Side-chain substitutions in a nanobody directed at a DUF1659 protein

The target was a DUF1659 domain-containing protein from Eubacteriales, represented by a sequence that may be a single domain of it. The site combined helices, strands and loops, with hydrophobic side chains lying alongside polar groups available for hydrogen bonding.

Target sequence: MSVVITPAGTALVIVYQTGLSDSGAPITRQRTLNNIGRNISEQAVYEAAHAIFSLSEHTLLEVYFRRTDELTEEE

Starting nanobody (VHH) sequence: QLQLVESGGGLVQAGGSMRLSCAASRNIGKDTIGWHRQAPGKQRELVAKIALIFTKYADSVKGRFTISRDNTKNTVYLQMNSLKVEDTAVYYCAATEFLSPTTYWGQGTQVTVSS

Modelled complex:
């Protein structure tokens, strides 16, 4: 049995703070750009996230480069 | 390769409104799109930018101009209200590709505001 890896998608995920709750906890939101490519440098993805977010007055918290692969069996 | 075509410019009286359109040859939902303008004898200046859901405006147009994007039509708009003679310029659409320093420009559309 051998396993085949098939790319299924990539995304840039940006998490940012829009305010504070009544208890003082951060209120956060998330935005996702799907289908950003696979053979791209993490540095370029990080820089793109900051360039996009530079238009916002909110606080950037986290940046993710999400990769998804499908695993199937090869006969 | 990205092609941009502006439309909607023309002559308008001061205090009037006008909407510019920038049609793109592909989906631009990931790209940073901007409107710039150049008046005679002046350098080209940024008017408005949109990336994802975030927008930024030049101080001279805040409250009067609105940039928006319709990704189903691959089109970005600039709604211009309360126009002033000082807004007279050639308006250019610009797109900076996601993950690339490459910026593409349209041909420009003339906006003339008469008193």
């Amino acid at each position: 049995m051998s396993v085949v890896i098939t790319p299924a998608g990539t995304a840039l995920v940006i998490v940012y703070q829009t305010g504070l709750s009544d208890s003082g906890a951060p209120i956060t939101r998330q935005r996702t750009l799907n289908n950003i490519g696979r053979n791209i440098s993490e540095q370029a993805v990080y820089e793109a996230a900051h360039a996009i977010f530079s238009l916002s007055e909110h606080t950037l918290l986290e940046v993710y480069f999400r990769r998804t692969d499908e695993l199937t069996e090869e006969e | 390769q990205l092609q941009l075509v502006e439309s909607g410019g023309g002559l308008v009286q001061a205090g009037g409104s006008m909407r510019l359109s920038c049609a793109a040859s592909r989906n631009i939902g990931k790209d940073t799109i901007g409107w710039h303008r150049q008046a005679p004898g002046k350098q080209r200046e940024l008017v408005a930018k949109i990336a994802l859901i975030f927008t930024k405006y030049a101080d001279s147009v805040k409250g009067r101009f609105t940039i928006s994007r319709d990704n189903t039509k691959n089109t970005v708009y600039l709604q211009m209200n309360s126009l002033k003679v000082e807004d007279t310029a050639v308006y250019y659409c610009a797109a900076t590709e996601f993950l690339s320093p490459t910026t593409y420009w349209g041909q420009g559309t003339q906006v003339t505001v008469s008193s």

Residues are numbered sequentially along each chain, without an antibody numbering scheme. All structures and binding outcomes were computed, not measured. Each variant was compared with the parent sequence, meaning the best design up to that point.

In the starting model, all three of the binder's complementarity-determining regions (CDRs) met the target. Lys30 of CDR1 lay against target Asn35 and Ile36. In CDR2, Lys49 and Lys56 touched target Leu55, Ala51 faced target Ile52, Leu52 and Ile53 met target Arg31, and Phe54 rested on a patch that included target Tyr16 and Phe53. Phe98 and Leu99 of CDR3 covered an aliphatic surface that included target Leu33, Ile36, Ile40 and Ala48.

Ala51→Glu/Phe98→Ile made predicted binding much weaker. Binder Ala51 had rested on target Ile52, and the Phe98 ring on target Leu12, Leu33, Ile36, Ala48 and Ile52, but the variant could not be placed reliably on the target. A charge beside a hydrophobic residue or the loss of the ring could have been responsible, and the pair did not distinguish between them.

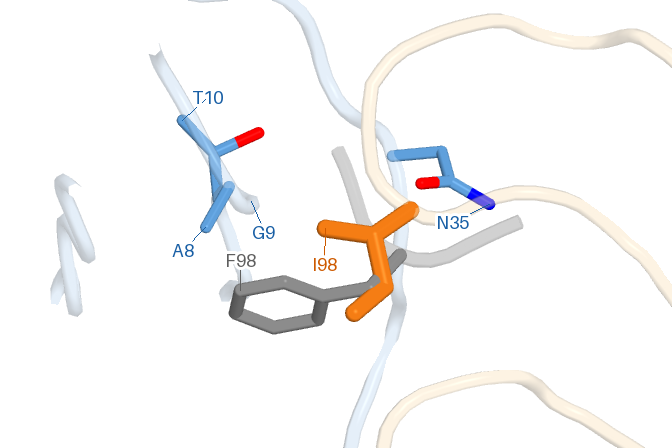
Phe98→Ile is shown with the old binder laid onto the new pose, the old side chain in gray, the new one in orange, and target Ala8, Gly9, Thr10 and Asn35 in blue. Throughout, dashed lines are the polar contacts of just the one model drawn; the text follows the consensus of the predictions, so the two can differ.

With Ile53→Phe, the nanobody was far less likely to bind, by the model. The CDR2 isoleucine had leaned on target Arg31, a strand residue, whereas the phenylalanine variant had no dependable binding geometry. The rigid ring may have fitted poorly beside that strand.

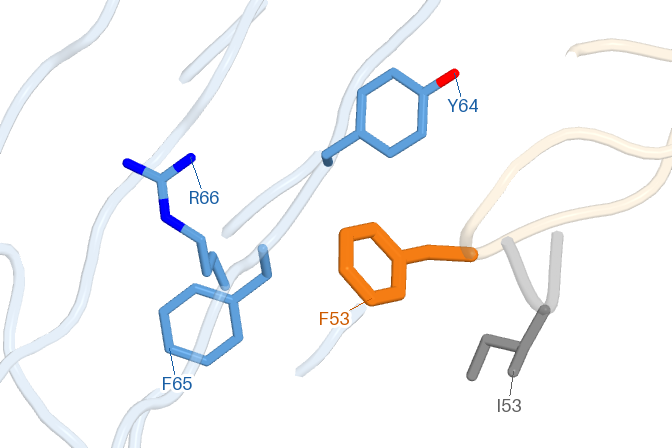
Ile53→Phe is shown near target Tyr64, Phe65 and Arg66, with the old binder superimposed on the new pose.

Gly29→Tyr gave stronger predicted binding. Glycine at this CDR1 position had only grazed target Leu33, while tyrosine lay against Leu33 and Asn34 and formed a hydrogen bond to the Asn34 backbone. The added surface and polar contact apparently outweighed losses in CDR3, where Phe98 parted from target Leu12 and Ile52, and Leu99 from target Val45. This variant became the parent sequence.

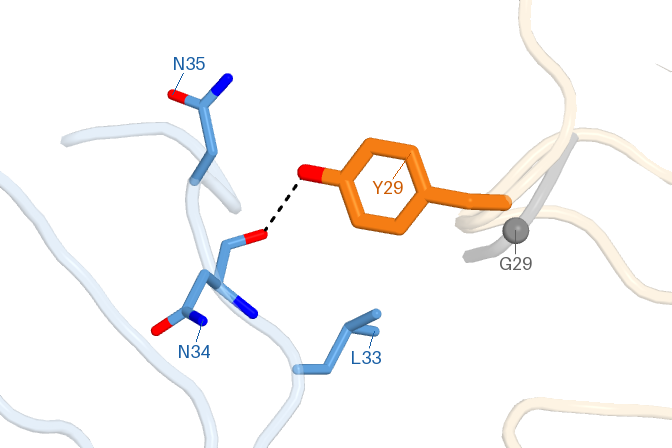
Gly29→Tyr is shown with target Leu33, Asn34 and Asn35.

Lys49→Glu was predicted to be very harmful. The CDR2 lysine had contacted Leu55 on a target helix, and without it the model found no convincing complex. Lysine has a long hydrocarbon stem that can cover a leucine, so the shorter glutamate may have served poorly, although the charge reversal could also have mattered.

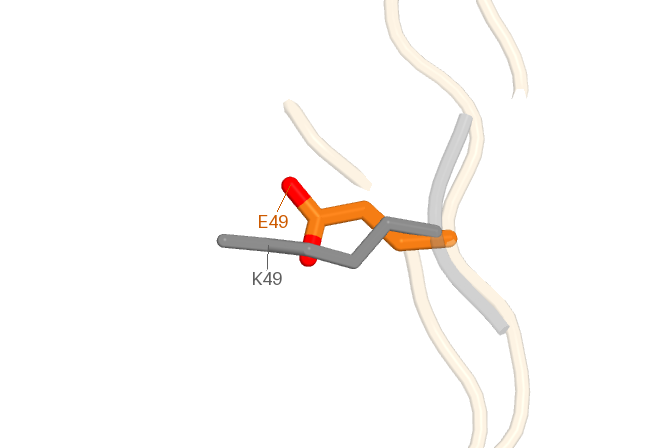
Lys49→Glu is shown with the old binder laid onto the new pose.

Predicted binding was also much weaker after Lys30→Gly. In the parent sequence, this CDR1 lysine touched target Leu33 and Ile36 and hydrogen-bonded to the backbone of Asn35. The variant's placement was uncertain, plausibly because glycine both removed the side chain and made the loop more flexible.

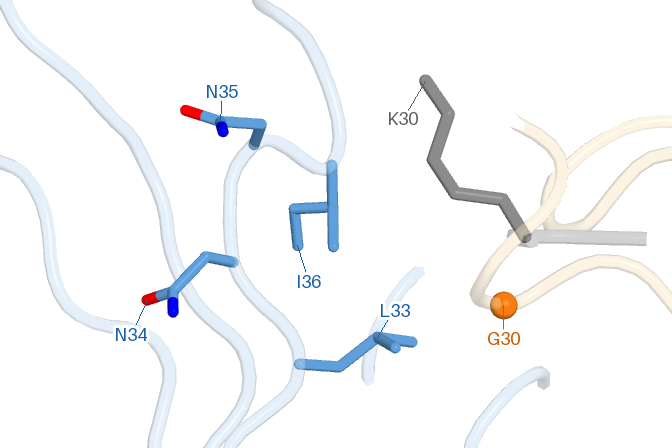
Lys30→Gly is shown with target Leu33, Asn34, Asn35 and Ile36.

Phe54→Val left the nanobody much less likely to bind in the model. The CDR2 ring had lain against target Tyr16, Ile52, Phe53 and Ser56, and no reliable interface emerged with valine. Hydrophobicity alone seemed insufficient here, since a short, branched side chain probably could not span the patch.

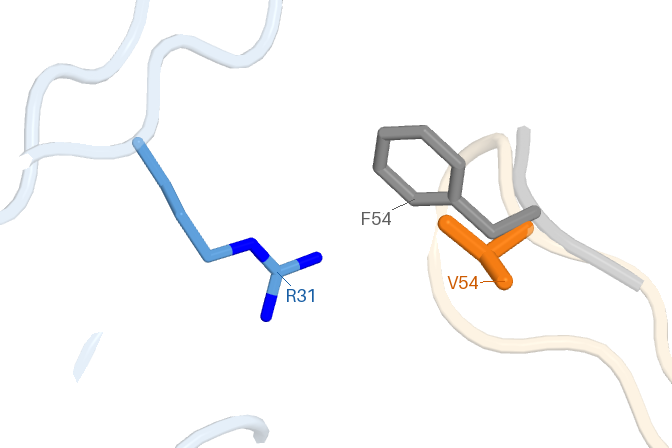
Phe54→Val is shown near target Arg31, with the old binder overlaid on the new pose.

Ala51→Leu greatly weakened predicted binding. The small CDR2 alanine had already been in contact with target Ile52, and the leucine variant did not settle into a credible complex. Because leucine is also nonpolar, the likeliest explanation was a lack of room against the helix.

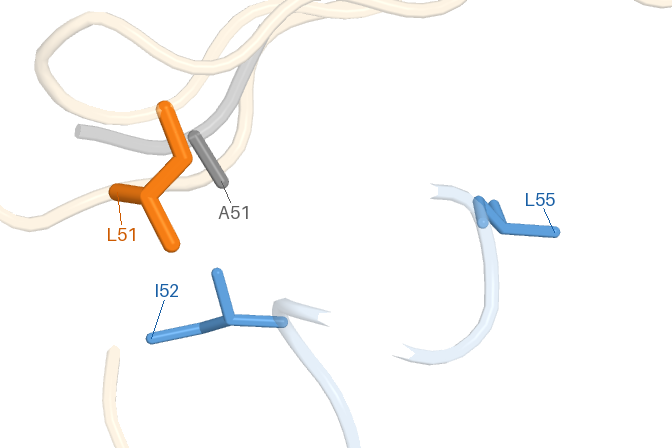
Ala51→Leu is shown with target Ile52 and Leu55.

The CDR2 pair Phe54→Tyr/Thr55→Tyr was predicted to be very harmful. Binder Phe54 had occupied the patch around target Tyr16 and Phe53, while Thr55 only brushed target Leu55. The new arrangement was too uncertain to interpret. An added hydroxyl in a largely nonpolar patch, extra bulk next door, or both might have been the cause.

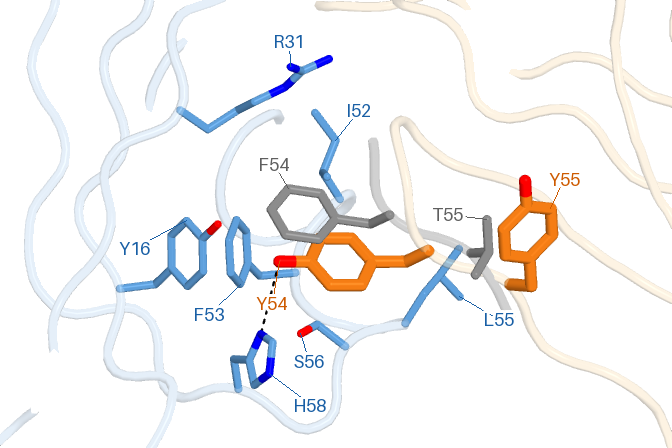
Phe54→Tyr/Thr55→Tyr is shown with target Tyr16, Arg31, Ile52, Phe53, Leu55, Ser56 and His58.

Phe54→Trp left predicted binding about the same. Tryptophan kept the phenylalanine's partners, also reached target Ile14, Arg31 and Leu55, and hydrogen-bonded to Ser56. Binder Phe98 regained target Leu12 and Ile52, and Leu99 regained target Val45. The patch evidently had room for a larger aromatic group, but the contacts did not explain why it brought no benefit. The parent sequence kept Phe54.

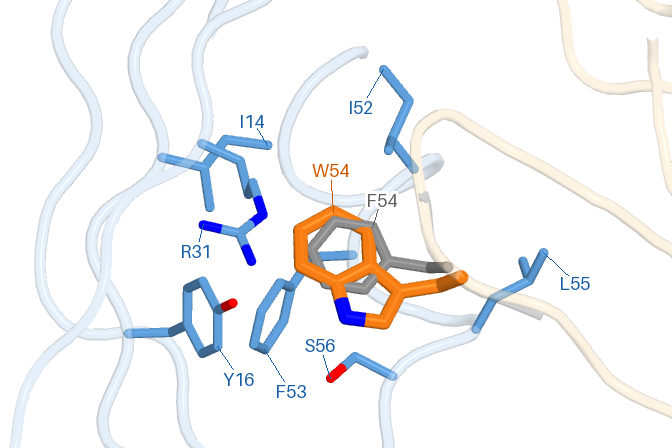
Phe54→Trp is shown with target Ile14, Tyr16, Arg31, Ile52, Phe53, Leu55 and Ser56.

Ile53→Gly was predicted to be helpful. Where isoleucine had pressed against target Arg31, glycine made a hydrogen bond to it through the binder's backbone. Binder Leu52 gained a backbone hydrogen bond to the same arginine, and Phe54 came into contact with it too. Removing the branched side chain probably let the CDR2 main chain approach the target strand. Gly53 joined Tyr29 in the parent sequence.

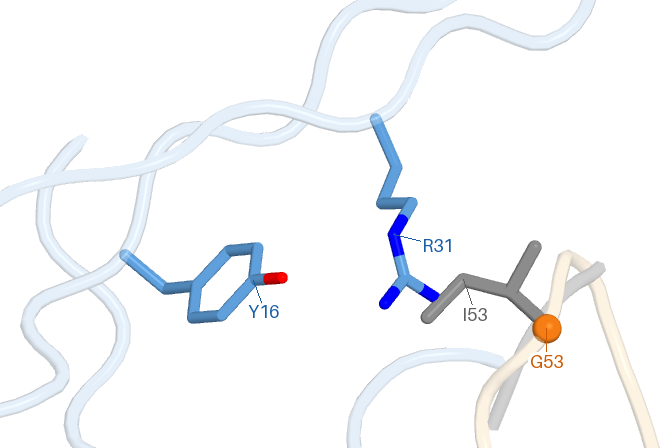
Ile53→Gly is shown with target Tyr16 and Arg31.

For Phe54→Tyr/Lys56→Leu, predicted binding was far weaker. Binder Phe54 had contacted target Tyr16, Arg31, Ile52, Phe53 and Ser56, and binder Lys56 had lain on target Leu55, but the variant gave no trustworthy complex. Tyr54 had now appeared in two unfavorable pairs, which cast suspicion on its hydroxyl without isolating its effect.

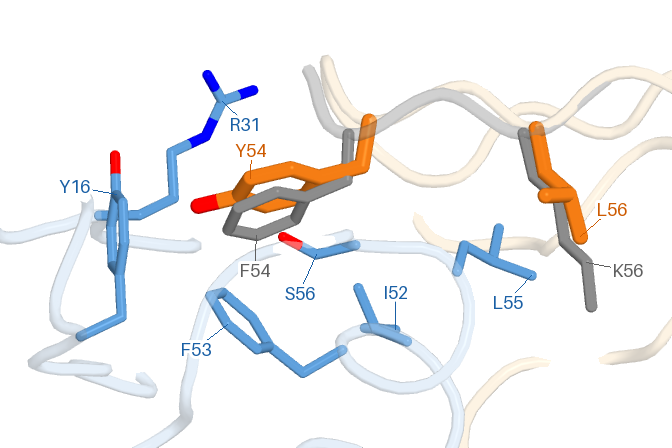
Phe54→Tyr/Lys56→Leu is shown with target Tyr16, Arg31, Ile52, Phe53, Leu55 and Ser56.

Gly53→Trp/Phe98→Leu made binding less likely, by the model. Tryptophan spread over target Ile14, Arg31, Thr32, Leu33 and Ile52, but the CDR2 backbone hydrogen bonds to Arg31 disappeared, as did the bond from binder Tyr29 to target Asn34. In CDR3, leucine touched target Ala48 and Ile52 but missed Leu33 and Ile36, which the ring had covered. Either substitution could have caused the decline. Since a defined complex survived with Trp53, size alone did not account for the earlier result with phenylalanine there.

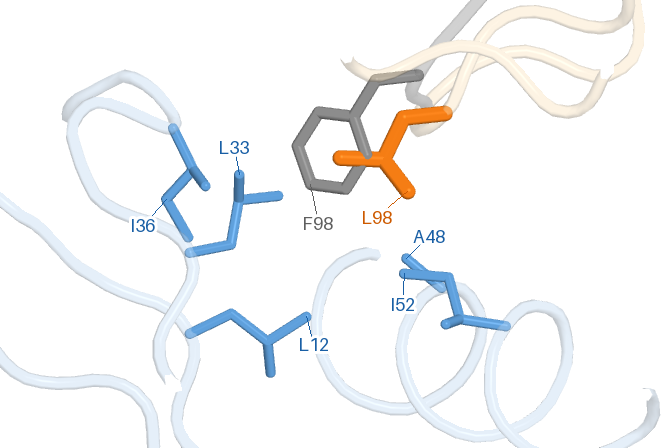
Phe98→Leu is shown with target Leu12, Leu33, Ile36, Ala48 and Ile52.

Phe54→Glu was predicted to be severely harmful. The ring's contacts around target Tyr16, Ile52 and Phe53 gave way to an unresolved interface. Although glutamate could in principle pair with nearby target Arg31, the result suggested that covering the nonpolar surface mattered more.

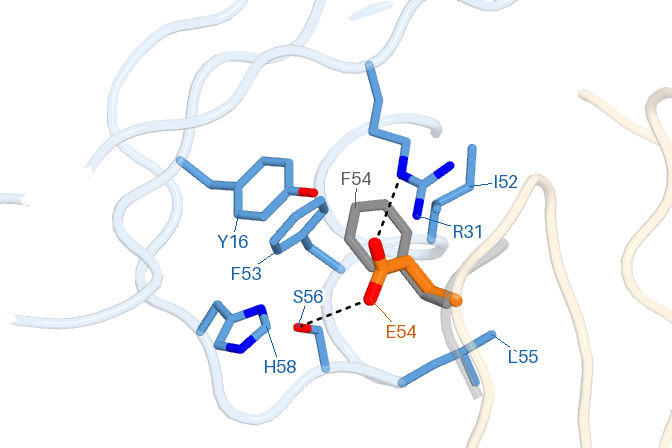
Phe54→Glu is shown with target Tyr16, Arg31, Ile52, Phe53, Leu55, Ser56 and His58.

Much weaker predicted binding followed Tyr29→Leu/Phe54→Val. The pair removed the CDR1 tyrosine that bonded to the backbone of target Asn34 along with the CDR2 ring, and the model could not position the nanobody with any certainty. Val54 had been very damaging by itself, so little could be learned about Leu29.

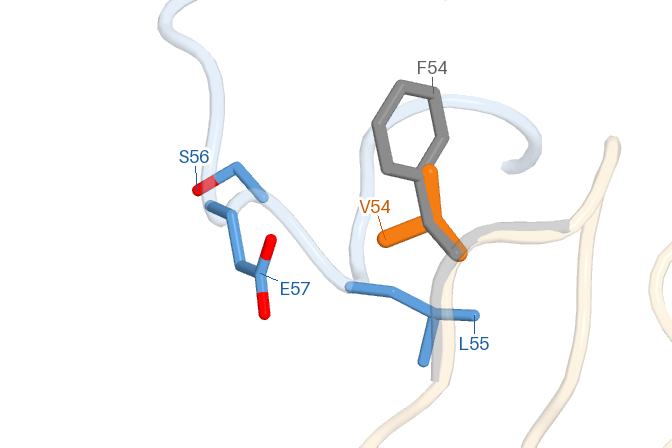
Phe54→Val is shown near target Leu55, Ser56 and Glu57, with the old binder superimposed on the new pose.

Leu99→Gln weakened predicted binding. The CDR3 leucine had touched target Ile40 and Ala44, whereas glutamine kept only Ile40. Binder Phe98 gained a contact with that isoleucine, but Lys30 lost its hydrogen bond to target Asn35. A polar amide was presumably a poorer match for this aliphatic surface.

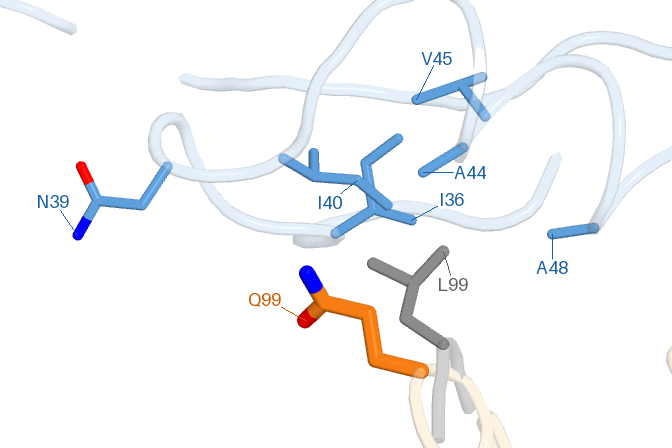
Leu99→Gln is shown with target Ile36, Asn39, Ile40, Ala44, Val45 and Ala48.

With Ile50→Thr/Leu99→Pro, predicted binding was stronger. Position 50 in CDR2 only skimmed target Leu55 before and after. Proline retained target Ile40 and Ala44 and added Val45, and neighboring Phe98 gained target Val45 and Ile52, although Lys30 lost its hydrogen bond to target Asn35. Proline may have held CDR3 in a shape suited to the helix, but a contribution from Thr50 could not be excluded. Both substitutions entered the parent sequence.

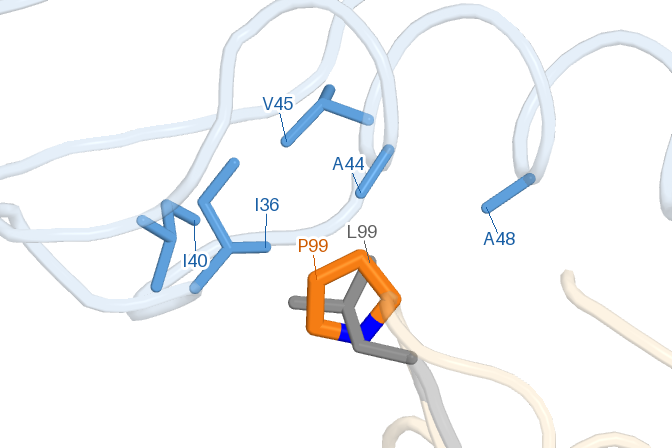
Leu99→Pro is shown with target Ile36, Ile40, Ala44, Val45 and Ala48.

Phe98→Tyr made the nanobody far less likely to bind, according to the model. Phenylalanine had nestled among target Leu12, Leu33, Ile36, Val45, Ala48 and Ile52, while tyrosine met only target Ala48, Ala51 and Ile52. Binder Pro99 picked up target Ile36, but Tyr29 lost its contact with Leu33 and its hydrogen bonds to the target backbone. The hydroxyl was probably hard to bury in this hydrophobic pocket, shifting the ring and disturbing CDR1 as well.

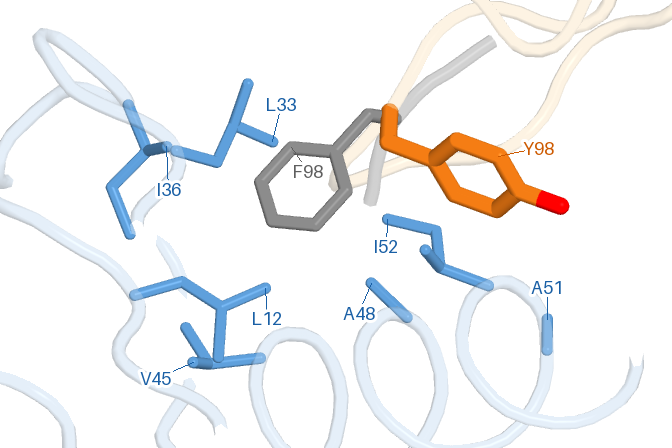
Phe98→Tyr is shown with target Leu12, Leu33, Ile36, Val45, Ala48, Ala51 and Ile52.

Pro99→Met was predicted to be harmful. Methionine kept target Ile40, Ala44 and Val45 and extended to Ala48, but Phe98 lost target Leu12. In CDR1, the hydrogen bond to target Asn35 passed from Tyr29 to Lys30, with Tyr29 gaining packing against target Asn34 and Lys30 losing target Ile36. Because Thr50 was unchanged, this comparison supported a role for proline itself, perhaps through its compact, rigid shape.

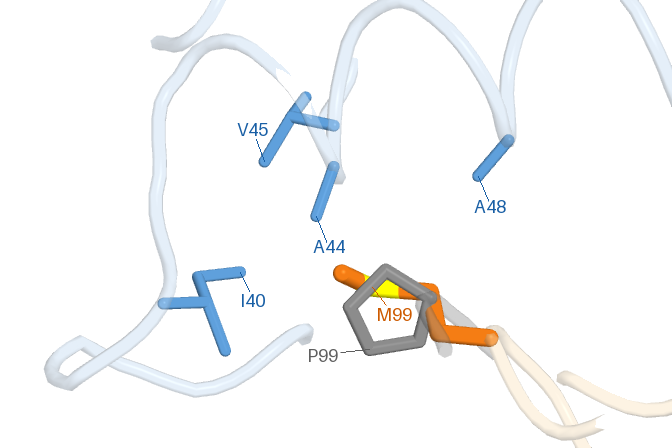
Pro99→Met is shown with target Ile40, Ala44, Val45 and Ala48.

Tyr29→Met/Lys56→Phe gave much weaker predicted binding. Tyrosine had rested on target Leu33 and hydrogen-bonded to the backbone of Asn34 and Asn35, whereas methionine scarcely reached Leu33 and made neither bond. Phenylalanine in CDR2 contacted target Leu55 as lysine had. The contacts pointed toward position 29, though the substitutions were not tested separately.

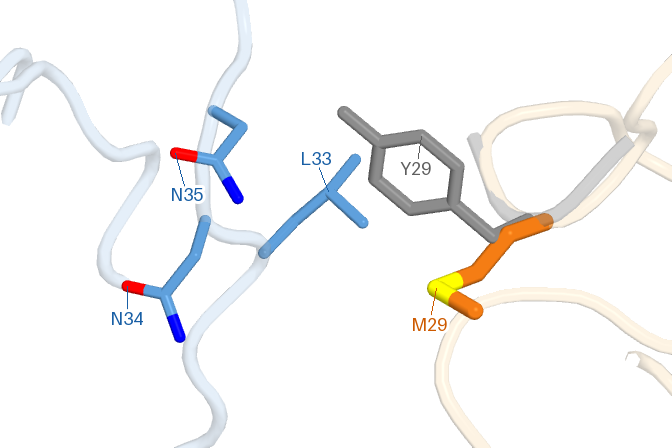
Tyr29→Met is shown with target Leu33, Asn34 and Asn35.

The best design overall carried Gly29→Tyr/Ile50→Thr/Ile53→Gly/Leu99→Pro. Its predicted binding was much stronger than that of the starting nanobody, and its interface was modelled with confidence.

Final sequence: QLQLVESGGGLVQAGGSMRLSCAASRNIYKDTIGWHRQAPGKQRELVAKTALGFTKYADSVKGRFTISRDNTKNTVYLQMNSLKVEDTAVYYCAATEFPSPTTYWGQGTQVTVSS

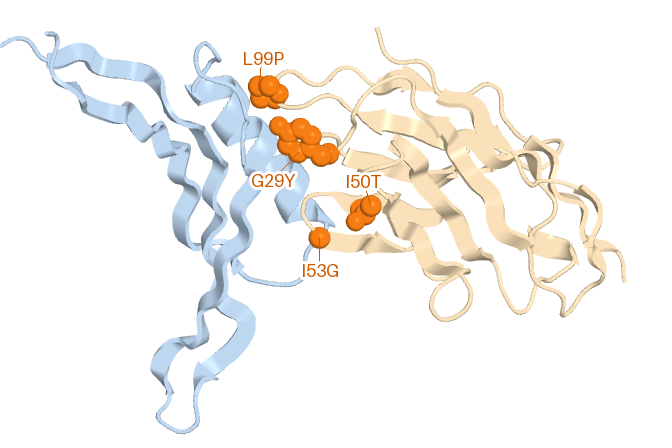
The whole final complex is shown with the target in pale blue, the binder in pale orange, and the side chains that differ from the start as orange spheres.

The predictions favored a binder with two aromatic anchors. Phe98 filled the aliphatic pocket around target Leu33, Ile36 and Ala48, and Phe54 covered the patch around target Tyr16 and Phe53, where tryptophan did about as well. Beside these anchors, they favored hydrogen bonds involving the main chain: from Tyr29 to the backbone of target Asn34 and Asn35, and from the backbone of binder Leu52 and Gly53 to target Arg31. They also favored keeping the binder's small Ala51 and its lysines at 30 and 49, with a compact, nonpolar proline at 99. Thr50 and Lys56 belonged to the best design, but their individual worth was not established.

The substitutions to avoid, by the same predictions, were tyrosine at binder position 98, valine or glutamate at 54, leucine at 51, phenylalanine at 53, glutamate at 49, glycine at 30, and glutamine or methionine at 99. Tyrosine at 54 remained suspect. Side chains that simply touched more of the target did not reliably help, and the favored designs were those that kept both anchors seated while the surrounding loops formed hydrogen bonds.